# Binder replacements against the RapGH repressor of Lachnospiraceae

Target: MSDLGNYIKEKRIQAGLSYKELSIMTGISDTSLQRMETGKTGMPRWENLCSIAKALGFHPFEIMQTAGYITEEDINPIHRLKYLDQLNDDDMIQLQEYINFLLFKKTENEPKKGKV

Starting binder: NSEAELMLRYRKKRYNRIGERFLRLAEDYAEMMKEGGPSEEETEEYKEEKAEIFAELIRAYDEYQEALAAQ

Predicted starting complex, target first:
């Protein structure tokens, strides 16, 4: 059973696209797209996954997360930071202050969210 | 072509290469799960390698998007 294939099928149908239409948009053959959907065959190539995601208006990380290959633990920013275990309490306070500043900057630089 | 176009192709190729490494790692781990599951050591090695590749993938994506915006 391929959760990735089921997710791609679901999103394709929600977009109202046939296999042929998605094939044209991505450059991936009908046969390859159908195989992704129906078989337990191997992972698609990353470039193909990116093309499908672009055609369907999603990011490939979203597809991978839904399929279970990217978890909440993986997307947690703390895993992209090294050496946190070497920081003392004063360092952590300074780090938290910088995080707060970055969050403040994001709010100031996203005016289109202010209309909600 | 132009230097900006060469940079874009380079960053796209790098992004795709790192993405392929990530998919390969996921596939290898899934195969271990079919064969009776990985050891604690193998699971920890997977988590460490996945974290490293995923961090590279995010950076490669950002750099590729930056190169696209410069066109």
């Amino acid at each position: 059973m391929s959760d990735l294939g089921n997710y791609i099928k679901e999103k394709r149908i929600q977009a109202g696209l046939s296999y042929k239409e998605l094939s044209i948009m991505t450059g991936i053959s009908d046969t390859s797209l159908q195989r992704m959907e129906t078989g337990k065959t191997g992972m698609p190539r990353w470039e193909n996954l990116c093309s499908i995601a672009k055609a369907l208006g999603f990011h490939p990380f979203e597809i991978m997360q839904t399929a279970g290959y990217i978890t909440e633990e993986d997307i947690n920013p703390i895993h992209r930071l090294k050496y946190l275990d070497q920081l003392n309490d004063d360092d952590m306070i300074q780090l938290q202050e910088y995080i707060n500043f970055l969050l403040f900057k994001k709010t100031e630089n996203e005016p289109k969210k202010g209309k909600v | 072509n132009s230097e900006a176009e060469l940079m874009l192709r380079y960053r796209k190729k790098r992004y795709n290469r790192i993405g392929e490494r990530f998919l390969r790692l996921a596939e290898d781990y899934a195969e271990m799960m079919k064969e009776g599951g990985p050891s604690e050591e193998e699971t920890e090695e997977y988590k460490e390698e996945k974290a490293e590749i995923f961090a590279e993938l995010i950076r490669a994506y950002d750099e590729y998007q930056e190169a696209l915006a410069a066109q």

The structures and the effects of each sequence change are inferred by computer prediction, not measured.

## Mutant 1

Binder Glu20, in helix 1, lies against target Arg45 and Trp46 and hydrogen-bonds to the latter's backbone. Does E20R damage the interface?

Prediction: No, binding likely holds. Arg20 forms a salt bridge with target Glu47 and binder Asn16 gains a hydrogen bond to target Trp46, perhaps offsetting the lost contacts. The starting binder remains the parent sequence.

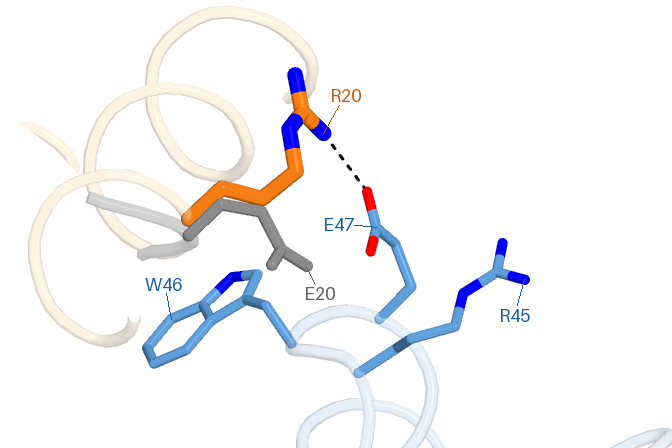
E20R beside target Arg45, Trp46 and Glu47, with the old side chain gray, the new orange and the target blue. Each close-up shows one of several predicted models, with close polar atoms joined by dashes; some don't hold up in repeat predictions, and the text doesn't count them.

## Mutant 2

Near Glu20, binder Leu23 contacts target Met43, Trp46 and Met64, and binder Ala26 meets target Tyr69. With E20Y, L23Y and A26L, would the binder hold on more firmly?

Prediction: No, far less firmly. No reliable complex emerges; three larger side chains may overcrowd this face.

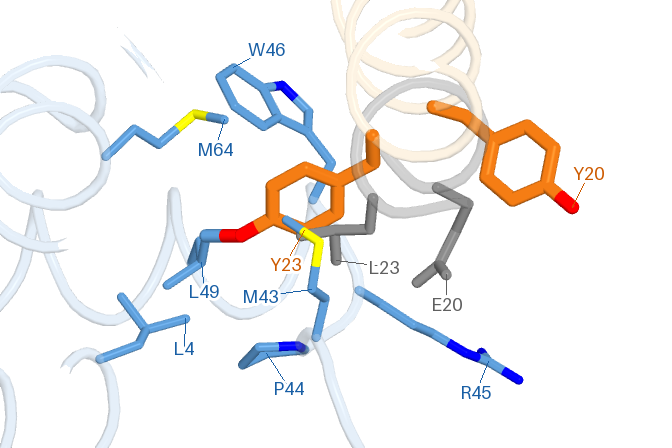
L23Y and E20Y near target Met43, Trp46 and Met64.

## Mutant 3

Binder Asn16 touches target Glu47, and Leu57, in helix 2, touches target Trp46 and Phe61. Do N16K, E20D and L57Y together weaken or strengthen association?

Prediction: They weaken it greatly, leaving the pose uncertain. Tyrosine may fit poorly between those aromatic rings, but no replacement is isolated.

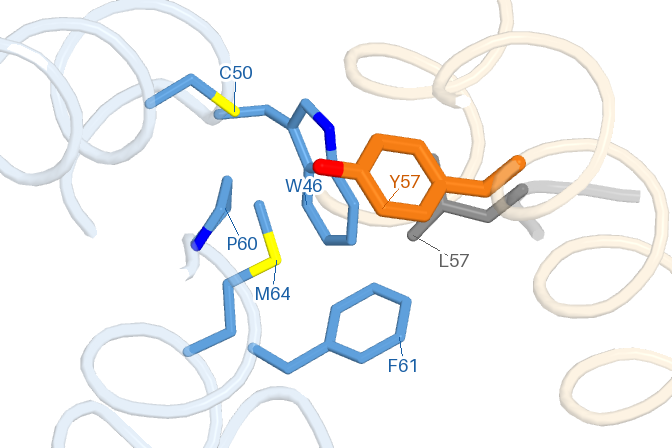
L57Y near target Trp46 and Phe61.

## Mutant 4

Binder Tyr15 rests on target Trp46 and Cys50, while binder Lys50 forms a salt bridge with target Asp74. Does combining Y15H, E20L and K50A outperform the parent sequence?

Prediction: No, it underperforms badly, with no dependable pose. Stripping charged partners from both helices may contribute.

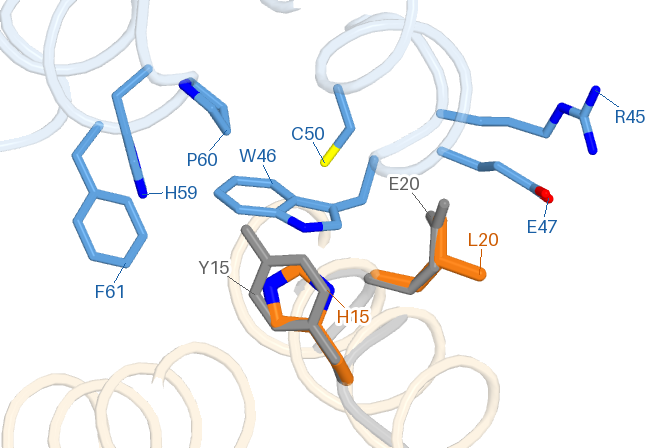
Y15H and E20L laid onto the parent's pose, near target Trp46 and Cys50.

## Mutant 5

Binder Phe22 contacts target Met64 and Ile70, and Phe54 contacts target Ile70 and Asp74. Would discarding the F22E, L23K, F54P mutant mean missing a better binder?

Prediction: No, binding declines sharply and the pose is unresolved. Charges probably suit this nonpolar patch poorly, and proline can break helix 2.

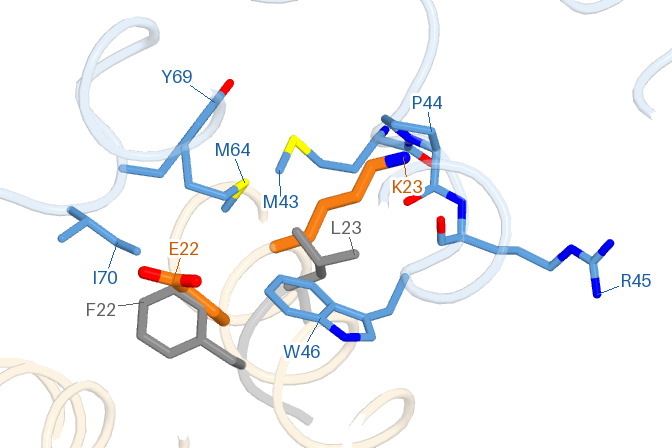
L23K and F22E laid onto the parent's pose, near target Met43, Met64 and Ile70.

## Mutant 6

Does E20F alone, replacing the binder glutamate beside target Arg45 and Trp46, damage the interface?

Prediction: Yes, binding likely suffers severely, and no trustworthy pose remains. The phenyl ring can replace neither glutamate's hydrogen bond nor arginine's salt bridge, suggesting this site needs polarity.

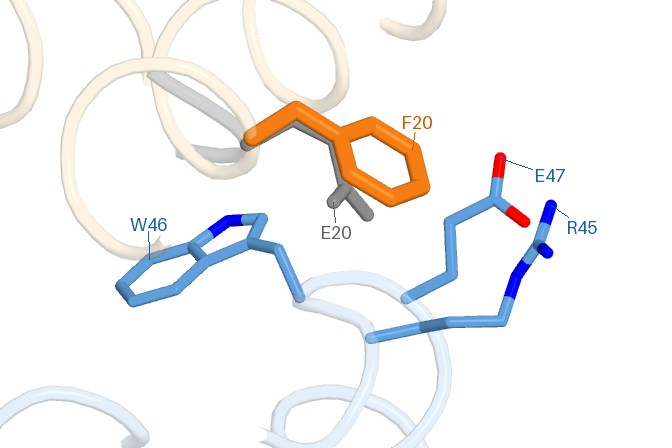
E20F near target Arg45, Trp46 and Glu47.

## Mutant 7

Binder Glu27 touches target Met43, while Tyr15 and Glu20 both meet target Trp46. Would Y15L, E20L and E27G give a firmer hold?

Prediction: No, a looser one, without a clear pose. Position 20 again loses its polarity, though the missing ring or a helix-loosening glycine could also matter.

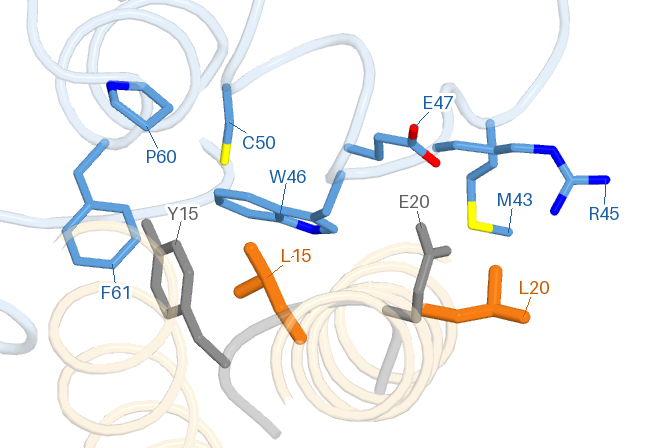
Y15L and E20L near target Arg45, Trp46 and Cys50.

## Mutant 8

E20D shortens the binder side chain that hydrogen-bonds to target Trp46. On its own, does it weaken or strengthen association?

Prediction: It strengthens it. Asp20 keeps the backbone hydrogen bond while shedding glutamate's packing, so a shorter acid may hold that bond with less loss of freedom. Mutant 3's decline therefore probably involves its other replacements. E20D joins the parent sequence.

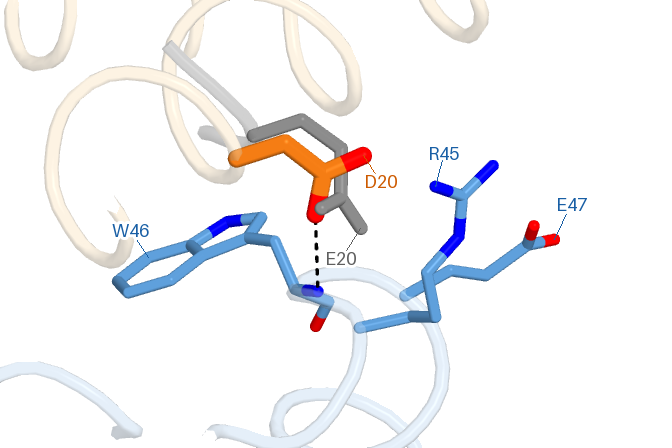
E20D near target Arg45, Trp46 and Glu47.

## Mutant 9

In helix 2, binder Ala51 has no stable target contact, while Tyr61 leans on and hydrogen-bonds to target His59. Does A51S with Y61D outperform the parent sequence?

Prediction: Yes, it outperforms. Asp61 keeps the hydrogen bond and now meets target Phe61; Ser51 grazes target His79. Small polar groups may suit these histidines, though either replacement could be responsible. Both carry forward.

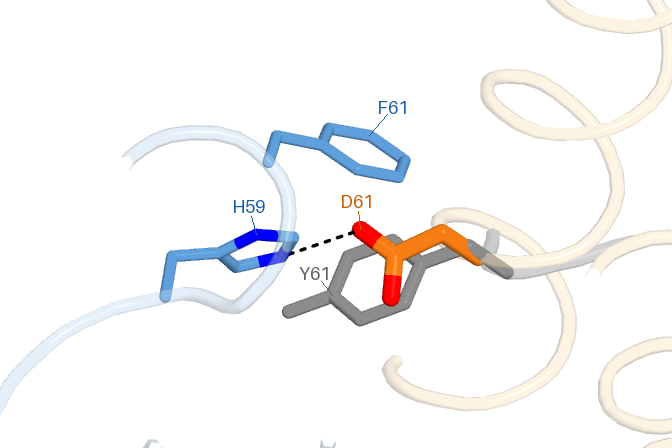
Y61D near target His59 and Phe61.

## Mutant 10

Binder Gly19 grazes target Trp46, Ala55 contacts target Arg80, and Leu57 meets target Trp46 and Phe61. Would skipping the G19V, A55H, L57M mutant forfeit a better binder?

Prediction: No, binding falls steeply, with no credible pose. Positions 19 and 55 may lack room for larger residues, though methionine could also contribute.

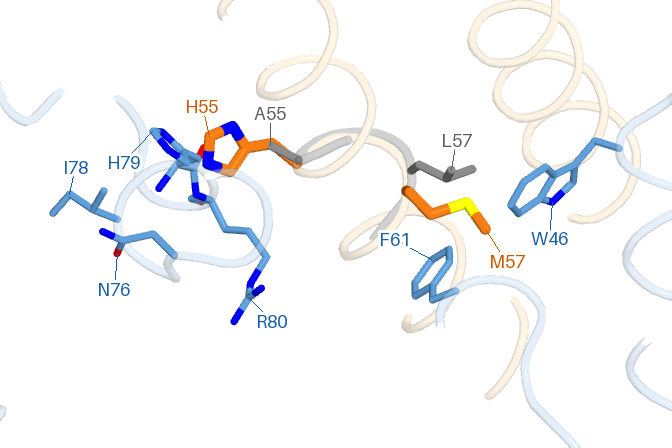
L57M and A55H laid onto the parent's pose, near target Trp46, Phe61 and Arg80.

## Mutant 11

Binder Leu23 and Leu57 both touch target Trp46, from different helices. Do L23V and L57A damage the interface?

Prediction: Yes, binding likely suffers greatly. Val23 reaches only target Met43 and Ala57 only target Phe61. Binder Glu27 gains a hydrogen bond to the target Met43 backbone, apparently too little to repay the lost nonpolar packing.

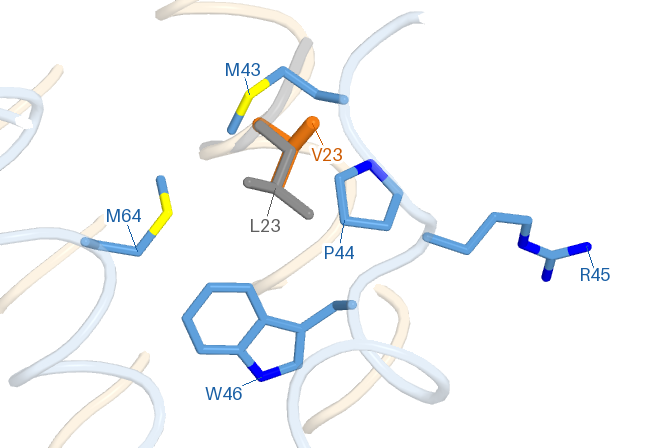
L23V near target Met43, Trp46 and Met64.

## Mutant 12

Binder Leu23 spans target Met43, Trp46 and Met64, and Ala55 sits against target Arg80. Would L23A with A55K grip more firmly?

Prediction: No, less firmly, although Glu27 gains the same backbone bond. Ala23 retains only target Met43, and Lys55 merely brushes target Arg80. Lost packing and charge repulsion are both plausible causes.

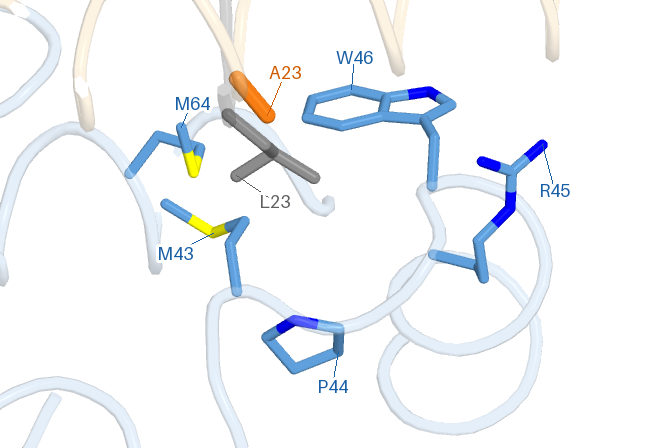
L23A near target Met43, Trp46 and Met64.

## Mutant 13

Binder Asn16, Lys50 and Ser51 meet target Glu47, Asp74 and, faintly, His79, respectively. Do N16I, K50Q and S51Y weaken or strengthen association?

Prediction: They weaken it drastically, and the pose becomes doubtful. Glutamine cannot form lysine's salt bridge, and the other replacements may crowd polar sites.

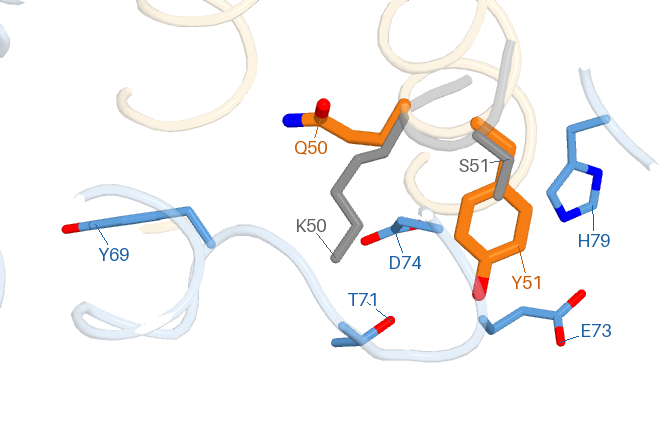
S51Y and K50Q laid onto the parent's pose, near target Asp74 and His79.

## Mutant 14

K50Y replaces the binder lysine paired with target Asp74. Does it outperform the parent sequence?

Prediction: No, it underperforms. Tyr50 still contacts and hydrogen-bonds to target Asp74, so the missing positive charge is the likely cost.

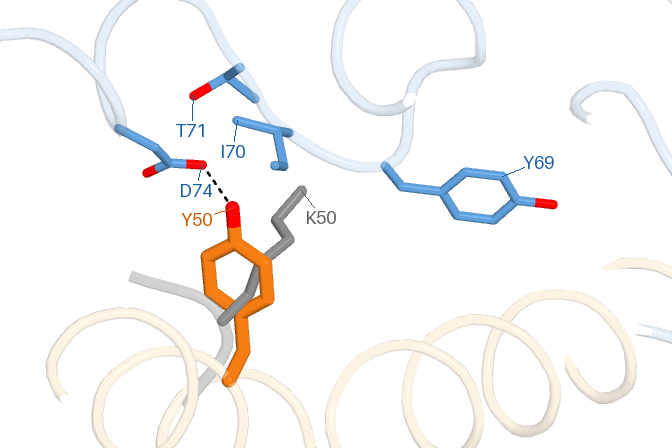
K50Y near target Tyr69 and Asp74.

## Mutant 15

Binder Ile58 touches target Phe61 and Arg80, while Leu23 and Leu57 flank target Trp46. Would dropping the L23I, L57R, I58L mutant overlook a better binder?

Prediction: No, binding declines heavily, with no convincing pose. Burying arginine's charge is a likely culprit, though altered branching at the other sites may matter.

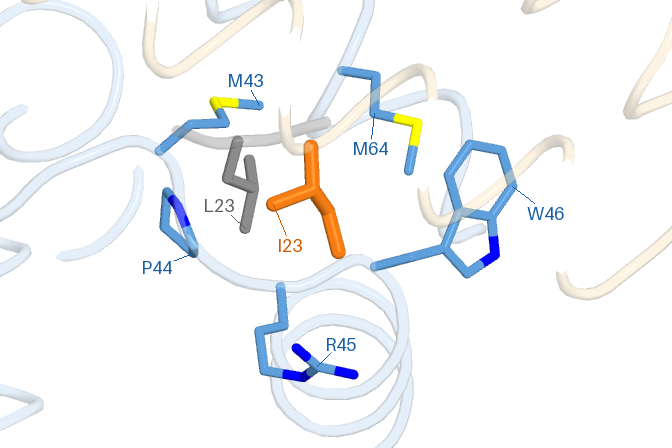
L23I near target Met43, Trp46 and Met64.

## Mutant 16

Binder Ala26 touches target Tyr69; binder Arg24 and Glu48 make no lasting target contact. Do R24K, A26I and E48R damage the interface?

Prediction: No, they likely benefit binding. Ile26 stays against target Tyr69, while Lys24 and Arg48 still lack steady partners. Binder Glu27 and Lys50 gain hydrogen bonds to the backbones of target Met43 and Tyr69, respectively, though binder Phe22 loses target Met64. Isoleucine may cover the tyrosine better, but its share is not isolated. All three enter the parent sequence.

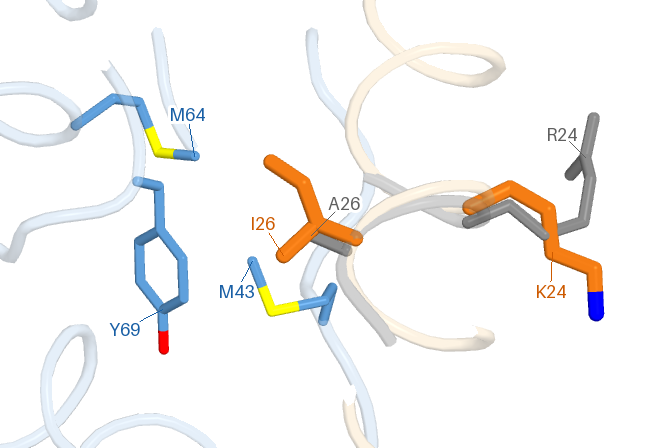
A26I and R24K near target Met43, Met64 and Tyr69.

## Mutant 17

Binder Leu23 contacts target Met43, Trp46 and Met64, Ile26 contacts target Tyr69, and Lys34 has no regular partner. Would L23D, I26W and K34A hold the target more firmly?

Prediction: No, much less firmly. Asp23 abandons both methionines for target Arg45 and the Trp46 backbone, while Trp26 adds target Met43. Binder Glu27 pairs with target Arg45 and Phe22 regains target Met64, but binder Lys12 and Asn16 lose target Glu47, and Tyr15 loses a hydrogen bond to target Trp46. Helix 1 seems to shift unfavorably.

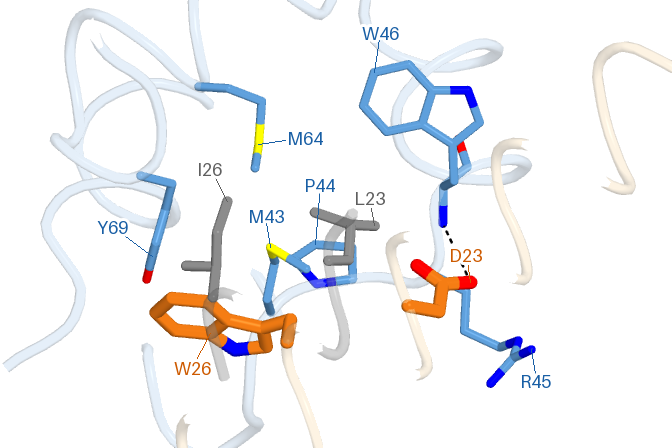
L23D and I26W near target Met43, Trp46 and Tyr69.

## What the target wants

Mutant 16 is the best overall, predicted to bind far better than the start. It carries E20D, R24K, A26I, E48R, A51S and Y61D.

Final binder: NSEAELMLRYRKKRYNRIGDRFLKLIEDYAEMMKEGGPSEEETEEYKREKSEIFAELIRADDEYQEALAAQ

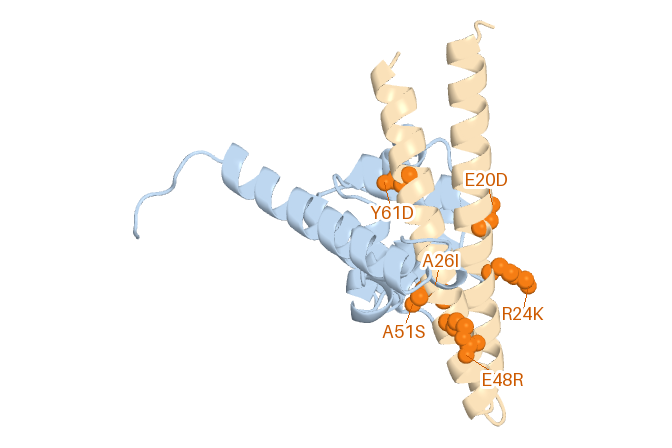
The final complex, with the target pale blue, the binder pale orange and changed side chains as orange spheres.

The predictions favor a nonpolar center. Binder Tyr15, Leu23 and Leu57 surround target Trp46; binder Phe22, Phe54 and Ile58 cover target Ile70 and Phe61; and binder Ile26 meets target Tyr69.

Around it, they favor matched polar groups: binder Asp20 for target Arg45 and the Trp46 backbone, binder Lys50 for target Asp74, binder Lys12 for target Glu47, and binder Asp61 for target His59.

They disfavor a nonpolar residue at binder position 20 and losing the charge at 50. On the less direct evidence of combined replacements, they also disfavor shrinking or charging Leu23 and Leu57, enlarging Gly19 or Ala55, and putting proline in helix 2.